The target is flavodoxin from Clostridium: MKTVIIYSTKHEFTKDCSIKLSQKLNGDVELFNLKENNDVKLDQYDNVIIGSPIYMGQILKEIQKFCMENLDKLKDKNIGLFLCGMSEEKKMQEFFNAFPEALLNKSIVKECFGGAFIFKKMNFFEKFIVKRITKSSDDMMKNEEENIDKFAQKFNLIEK

The starting design is a 64-residue minibinder: SKEDPIFLAVRELYNASSFEDGDRIHESFNEEYGVTFEDLVALFMQYSPEEFNALIEEAERRAQ

Modelled complex:
Amino acid sequence: MKTVIIYSTKHEFTKDCSIKLSQKLNGDVELFNLKENNDVKLDQYDNVIIGSPIYMGQILKEIQKFCMENLDKLKDKNIGLFLCGMSEEKKMQEFFNAFPEALLNKSIVKECFGGAFIFKKMNFFEKFIVKRITKSSDDMMKNEEENIDKFAQKFNLIEK
Amino acid sequence: SKEDPIFLAVRELYNASSFEDGDRIHESFNEEYGVTFEDLVALFMQYSPEEFNALIEEAERRAQ
Repeated sequence: MKTVIIYSTKHEFTKDCSIKLSQKLNGDVELFNLKENNDVKLDQYDNVIIGSPIYMGQILKEIQKFCMENLDKLKDKNIGLFLCGMSEEKKMQEFFNAFPEALLNKSIVKECFGGAFIFKKMNFFEKFIVKRITKSSDDMMKNEEENIDKFAQKFNLIEK
Repeated sequence: SKEDPIFLAVRELYNASSFEDGDRIHESFNEEYGVTFEDLVALFMQYSPEEFNALIEEAERRAQ
């Protein structure tokens, strides 16, 4: 079975999670960063994993566009979804708000991998936004590597 | 565009010196032009740091 992890990232945390996930999956796994190229050929993959950071309940626009434009092809695939964010309590609400219902219903695993805000890498506009969202101006990192393991275990069960 | 109130607010916030100045800037643009925090978040999500810095530098160059 052939797998693609399709992701986008704003500050590299989601990229790091995608790499870690790829190392835990069985079979052929390819990474595709939508910030770099939006021309993915889905026909060659049996498994499609889609990941994005989430800010105030919204995923990145290029991920939204990819999901909507490829719904017909994605319905024929084994689907995994992941989000990178700081919220622990509204996991499923965030998935329902972020992804089309058809894709959610097709997905076999949905997990949150955590997130990071590193203020020294931000201009002041970005700091202002993040402080308003988090009520904090301190660097924050939440790494949920156990959830990456859970995701991989569920997906690897399909490959028998 | 470069005269879009949302973009102008972001440019002012980019150059703000404190969070208190940032709050004052946003409140001014909200009161005068209806620029909401959600509008600012939309721009934050739309551009990478590199893309955003390039847009600000171009706007600064044209203002001269």

The site combines a target helix bearing F124, F125, F128, I129 and R132 with loops bearing K10, Y55, M56 and Q58. All structures and outcomes here are computed, with effects on binding estimated from predicted interfaces rather than measured.

## G22A

Binder G22, in helix 2, grazes target F128. What does adding a methyl group through G22A do?

Predicted stability is essentially unchanged. Alanine packs against F128, as binder F37 now does too, but these contacts apparently add little. The starting design remains the running best.

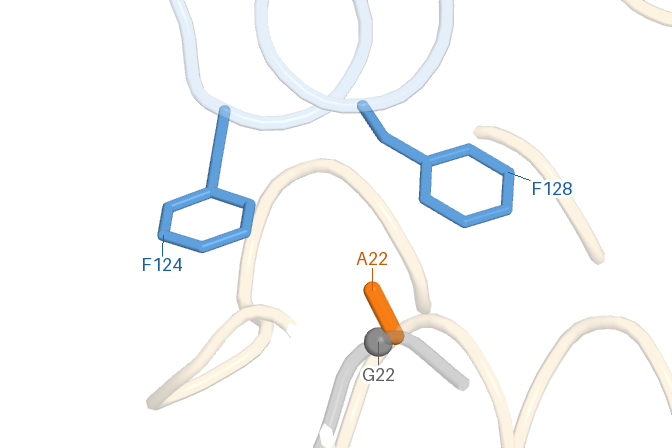
G22A near target F124 and F128, with the old residue gray, the new one orange and target residues blue. Dashes in these pictures mark polar contacts in a single prediction; only those that persist from model to model count as bonds in the text.

## S18L

Binder loop residue S18 lightly touches target F124. How does the hydrophobic edit S18L fare?

The mutant is far less likely to bind, by the model, and has no reliable pose. Serine's hydroxyl may support the turn into helix 2, a role leucine cannot fill.

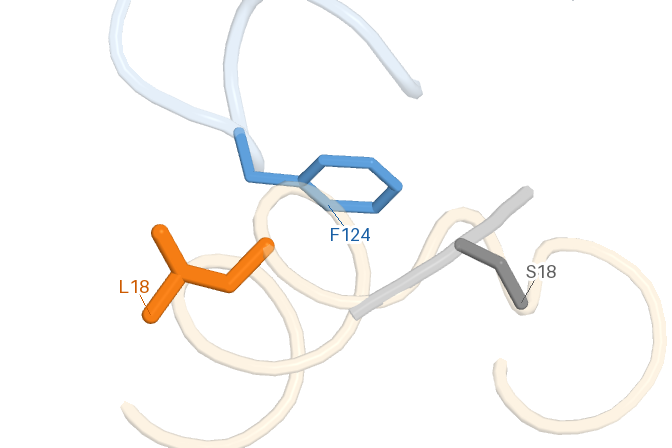
S18L overlaid on the earlier pose, beside target F124.

## A16Q and F37L

Binder A16, in a loop, rests on target F124, while binder F37, in helix 3, contacts target M56, I129, R132 and I133. What follows from A16Q with F37L?

The pair is predicted to destabilize the complex severely, and the binder cannot be placed with confidence. Glutamine may crowd the loop, but neither edit can be blamed separately.

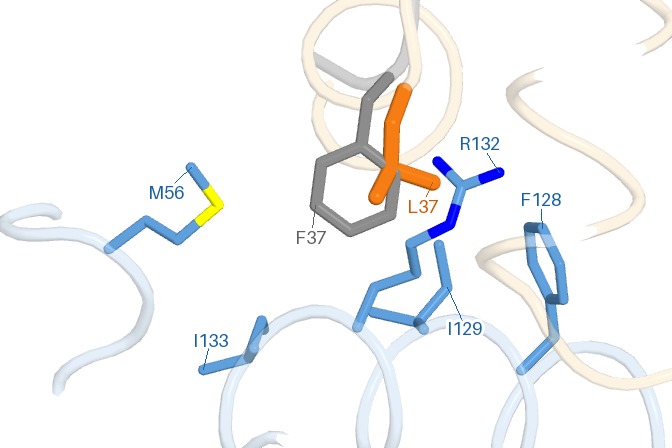
F37L overlaid on the earlier pose, among target M56, F128, I129, R132 and I133.

## F37Y

What if binder F37 keeps its ring against target M56, I129, R132 and I133 but gains a hydroxyl, through F37Y?

By the model, binding becomes less likely. The pose is uncertain, though a polar hydroxyl plausibly suits this largely hydrophobic patch poorly.

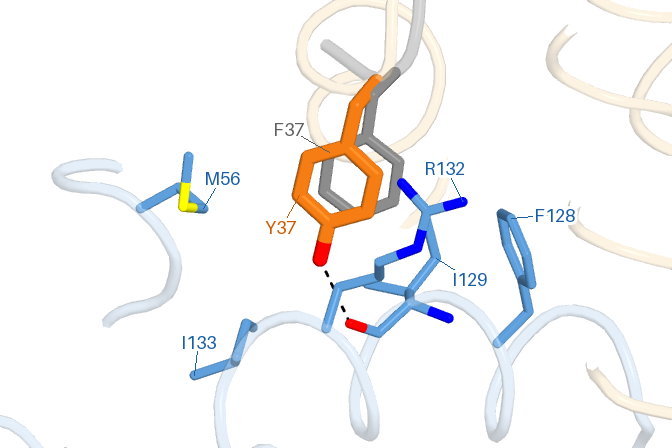
F37Y with target M56, F128, I129, R132 and I133.

## S18W

S18W replaces the binder serine that brushes target F124 with a broad aromatic group. What happens?

Strong destabilization is predicted, with no dependable pose. Like leucine, tryptophan both adds bulk and removes the hydroxyl, so these mutants cannot distinguish the two effects.

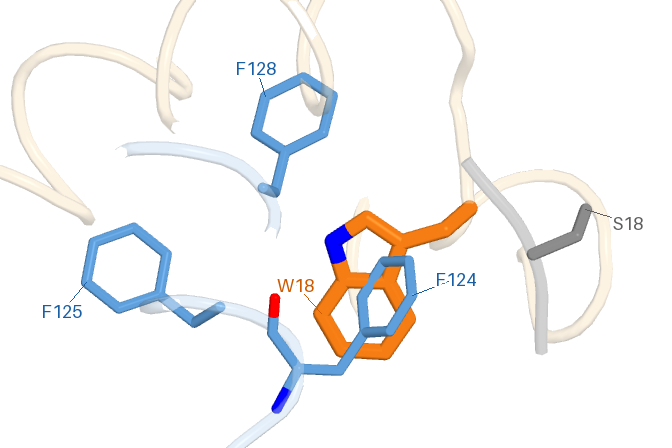
S18W overlaid on the earlier pose, near target F124, F125 and F128.

## F19Y

Binder F19, in helix 2, lies against target F124, K127, F128, K131 and S137. How does F19Y compare?

The mutant is about as likely to bind, by the model. Tyrosine keeps the same partners, suggesting that the shared ring does the work. The starting design is still the running best.

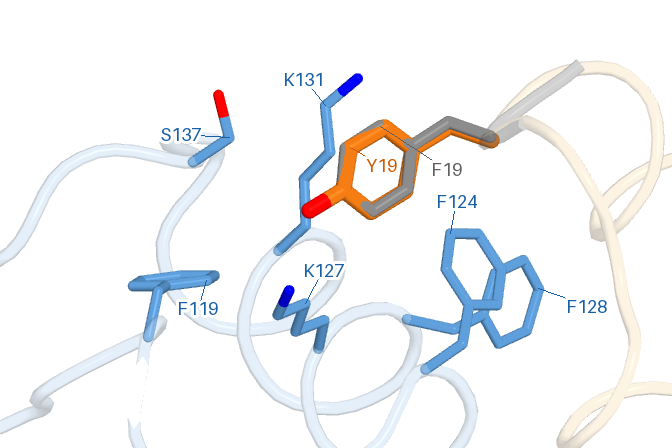
F19Y among target F119, F124, K127, F128, K131 and S137.

## F37L and F44H

In binder helix 3, F37 touches target M56, I129, R132 and I133. Binder F44 contacts target K10, Y55, F125, E126, I129 and V130, with a backbone hydrogen bond to K10. What do F37L and F44H do together?

They are predicted to stabilize the complex, and this mutant becomes the running best. L37 retains target M56 and R132, while H44 retains target K10, Y55, F125, E126 and the hydrogen bond. Binder V41 gains target Y55, and binder M45 forms a backbone-to-backbone hydrogen bond with target K61. Histidine may suit the charged K10 and E126 better than phenylalanine, although neither edit is tested alone.

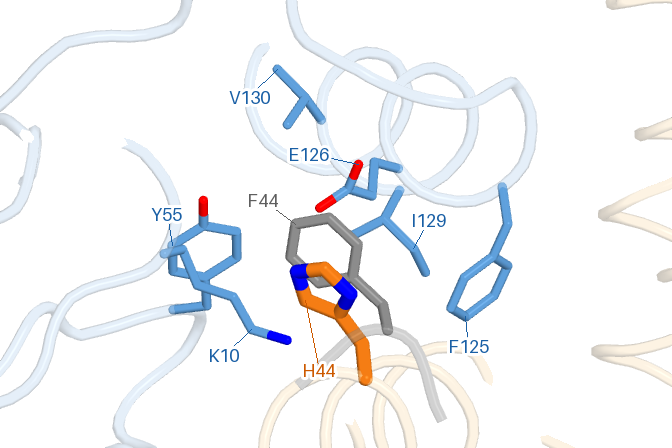
F44H with target K10, Y55, F125, E126, I129 and V130.

## A42I

Binder A42, in helix 3, only just reaches target Q58. What comes of A42I?

The model makes this mutant more likely to bind, so the edit joins the running best. Binder I42 and V41 both now pack against Q58, although binder F19 loses target S137. The larger side chain probably extends coverage of the target loop.

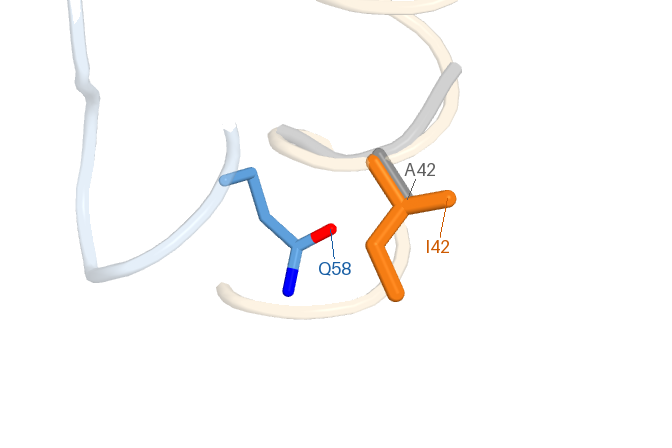
A42I beside target Q58.

## G22A in a new background

Binder G22 now skims target F124 and F128. What does G22A do here?

This time it is predicted to destabilize the complex greatly, and it is not kept. Alanine packs on both rings, so the contacts do not explain the loss. An edit tolerated in one background need not be tolerated in another.

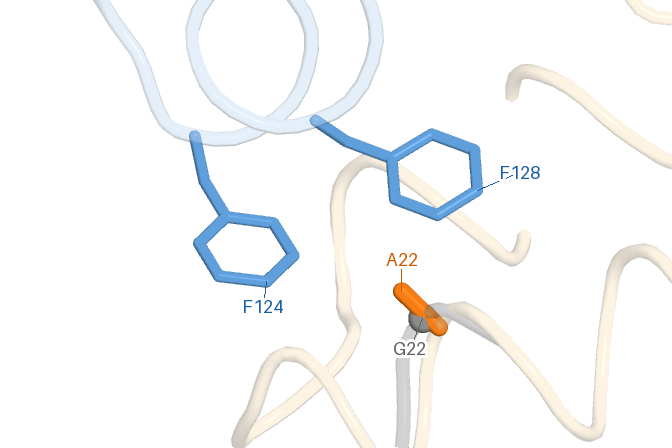
G22A with target F124 and F128.

## Y14R

Binder Y14, in helix 1, leans on target F125. How does Y14R change things?

Binding is much less likely, by the model. Arginine only grazes target N123, F124 and F125. Binder H26 loses its hydrogen bond to target R132, and binder V41 and H44 lose target Q58 and Y55, respectively. Binder H44 gains target H11 and binder M45 gains target P53, suggesting that removing the ring shifts the whole interface.

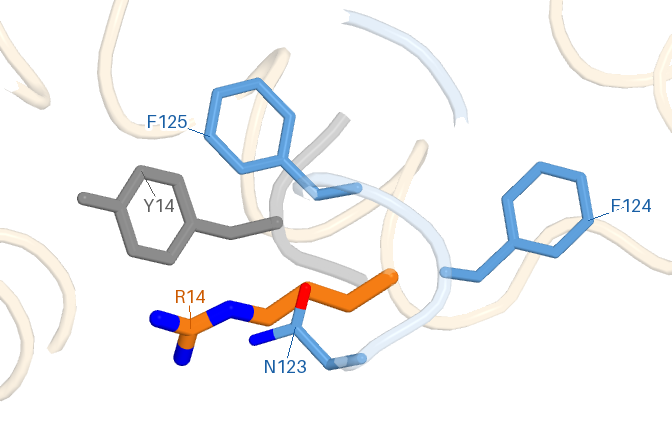
Y14R near target N123, F124 and F125.

## V10I

Binder V10, also in helix 1, contacts target F125. What does the extra carbon of V10I bring?

A large destabilization is predicted. Isoleucine still meets F125, but binder H26 loses its hydrogen bond to target R132, and binder V41 and H44 stop packing on target Q58 and K10, respectively. Added bulk may nudge the binder out of position.

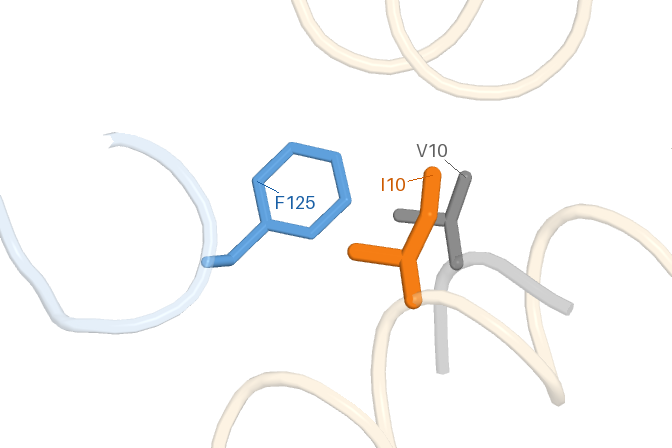
V10I against target F125.

## E38D

Binder E38, in helix 3, makes glancing contact with target M56 and Q58. What is the effect of E38D, which keeps the charge on a shorter side chain?

The model finds the mutant far less likely to bind and settles on no trustworthy pose. Those faint contacts hardly explain this, but aspartate's weaker preference for helices might.

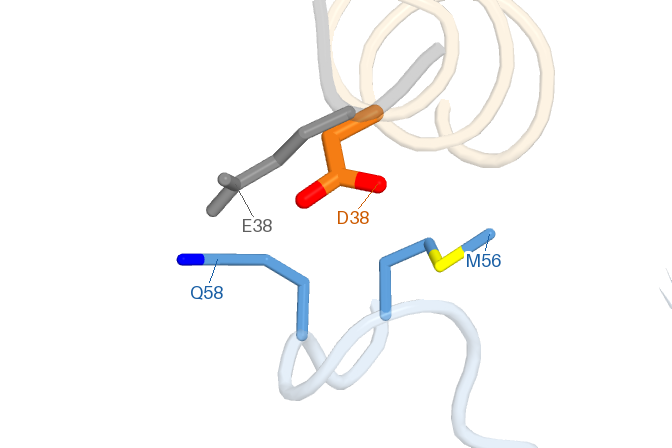
E38D near target M56 and Q58.

## A16V and F19M

Binder A16 and F19 both touch target F124, and F19 also meets target K127, F128 and K131. How do A16V and F19M fare together?

They are predicted to destabilize the complex sharply, leaving the pose unresolved. Branching in the loop, loss of the flat ring, or both could be responsible.

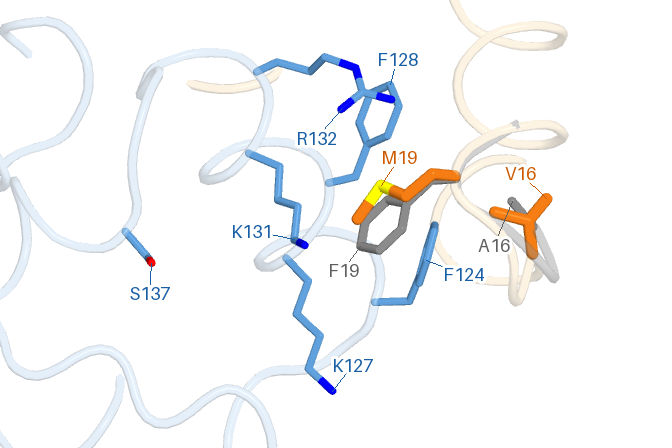
F19M and A16V with target F124, K127, F128, K131, R132 and S137.

## S18A

What happens when binder S18, at the edge of target F124, simply sheds its hydroxyl through S18A?

The mutant is much less likely to bind, by the model, and lacks a reliable pose. Small and large replacements thus fare alike, which points toward the hydroxyl, perhaps as a cap for helix 2.

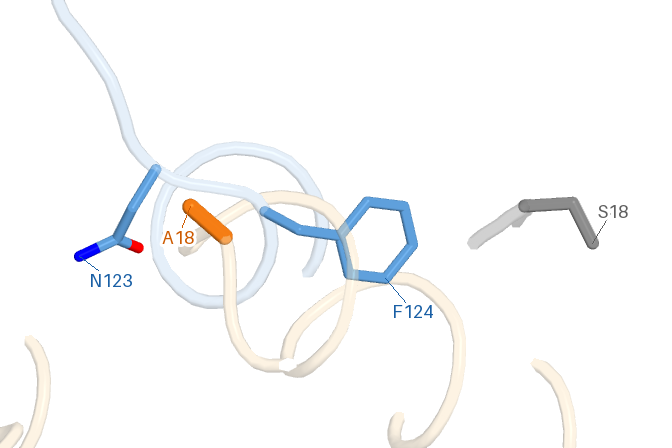
S18A overlaid on the earlier pose, beside target N123 and F124.

## V41I

Binder V41, in helix 3, nestles among target Y55, M56, Q58 and I129. What does V41I do?

The edit is predicted to destabilize the complex greatly. Isoleucine trades target Q58 for I133, while binder Y14, L37 and H44 lose target F125, M56 and Y55, respectively. Binder F19 regains target S137, and binder E51 forms a salt bridge with target K61, but these apparently cannot offset the disturbed packing.

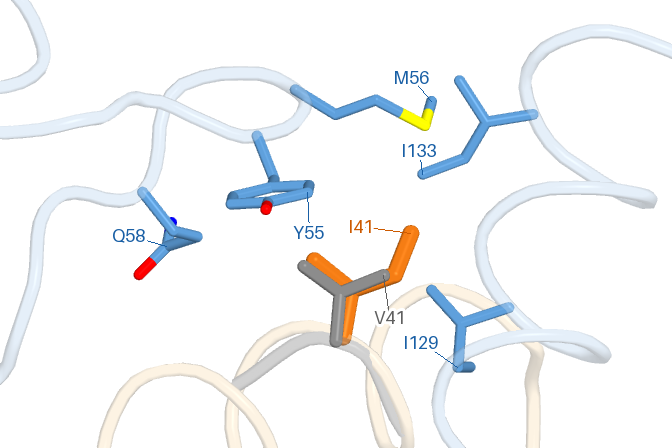
V41I among target Y55, M56, Q58, I129 and I133.

## D23E and L40F

Binder D23, in helix 2, forms a salt bridge with target R132, and binder L40, in helix 3, contacts target F125 and I129. What results from D23E with L40F?

Binding becomes less likely, by the model, so the running best stands. E23 loses the bridge, merely brushing target F128 and R132. F40 adds target F128 and binder F52 gains target F125, but binder V41 loses target I129 and binder H44 loses F125. Either the broken bridge or crowding by the ring could account for the outcome.

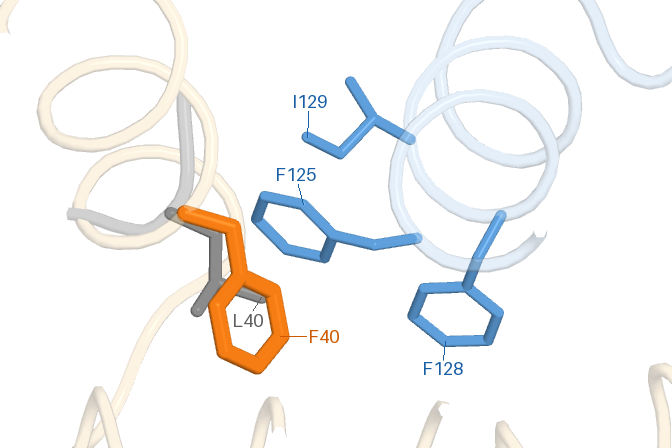
L40F with target F125, F128 and I129.

## F52L

Binder F52, in helix 4, touches target F125 in the starting design but has no consistent partner in the running best. How does F52L fare?

It is predicted to stabilize the complex and is kept. Leucine packs against F125, and binder F19 recovers target S137. The smaller, more flexible side chain may fit more easily beside the target's ring.

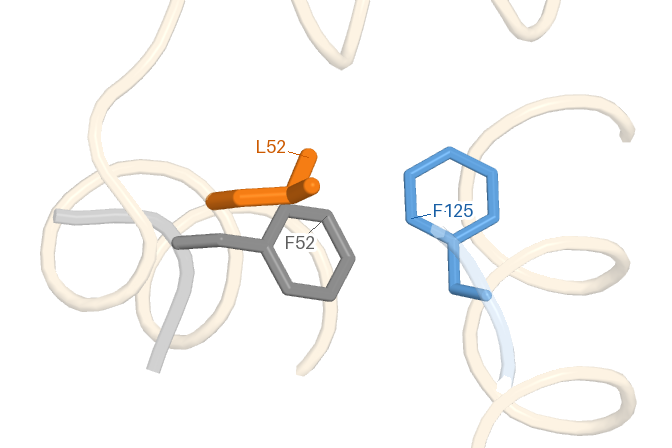
F52L beside target F125.

## What the target wants

The overall best carries F37L, A42I, F44H and F52L and is far more likely to bind than the start, by the model: SKEDPIFLAVRELYNASSFEDGDRIHESFNEEYGVTLEDLVILHMQYSPEELNALIEEAERRAQ

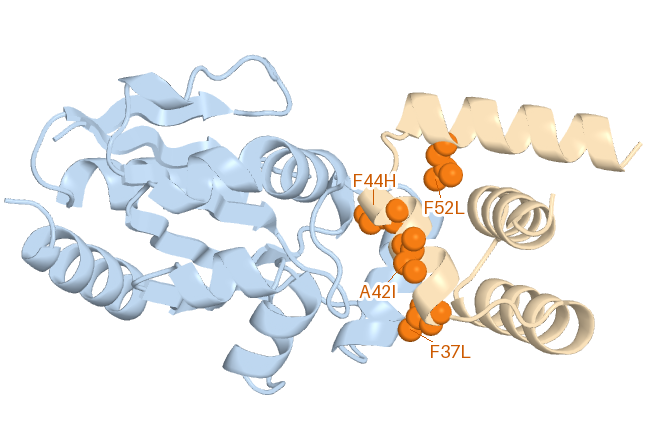
The final complex, with the target pale blue, the binder pale orange and side chains that differ from the start as orange spheres.

The predictions favor enclosing target F125 with binder V10, L13, Y14, L40 and L52, and setting an aromatic ring at binder position 19 against target F124 and F128. Binder D23 and H26 supply polar partners for target R132. Along binder helix 3, the favored arrangement pairs L37 with H44, while hydrophobic V41, I42 and M45 cover the target loop around Y55 and Q58.

They also favor keeping binder S18 and E38, despite their faint contacts, along with G22. They argue against extra bulk at binder positions 10 and 41, arginine at 14 and tyrosine at 37. Larger residues at binder position 16, and the edits F19M, D23E and L40F, are disfavored in the pairs tested, so their individual effects remain uncertain.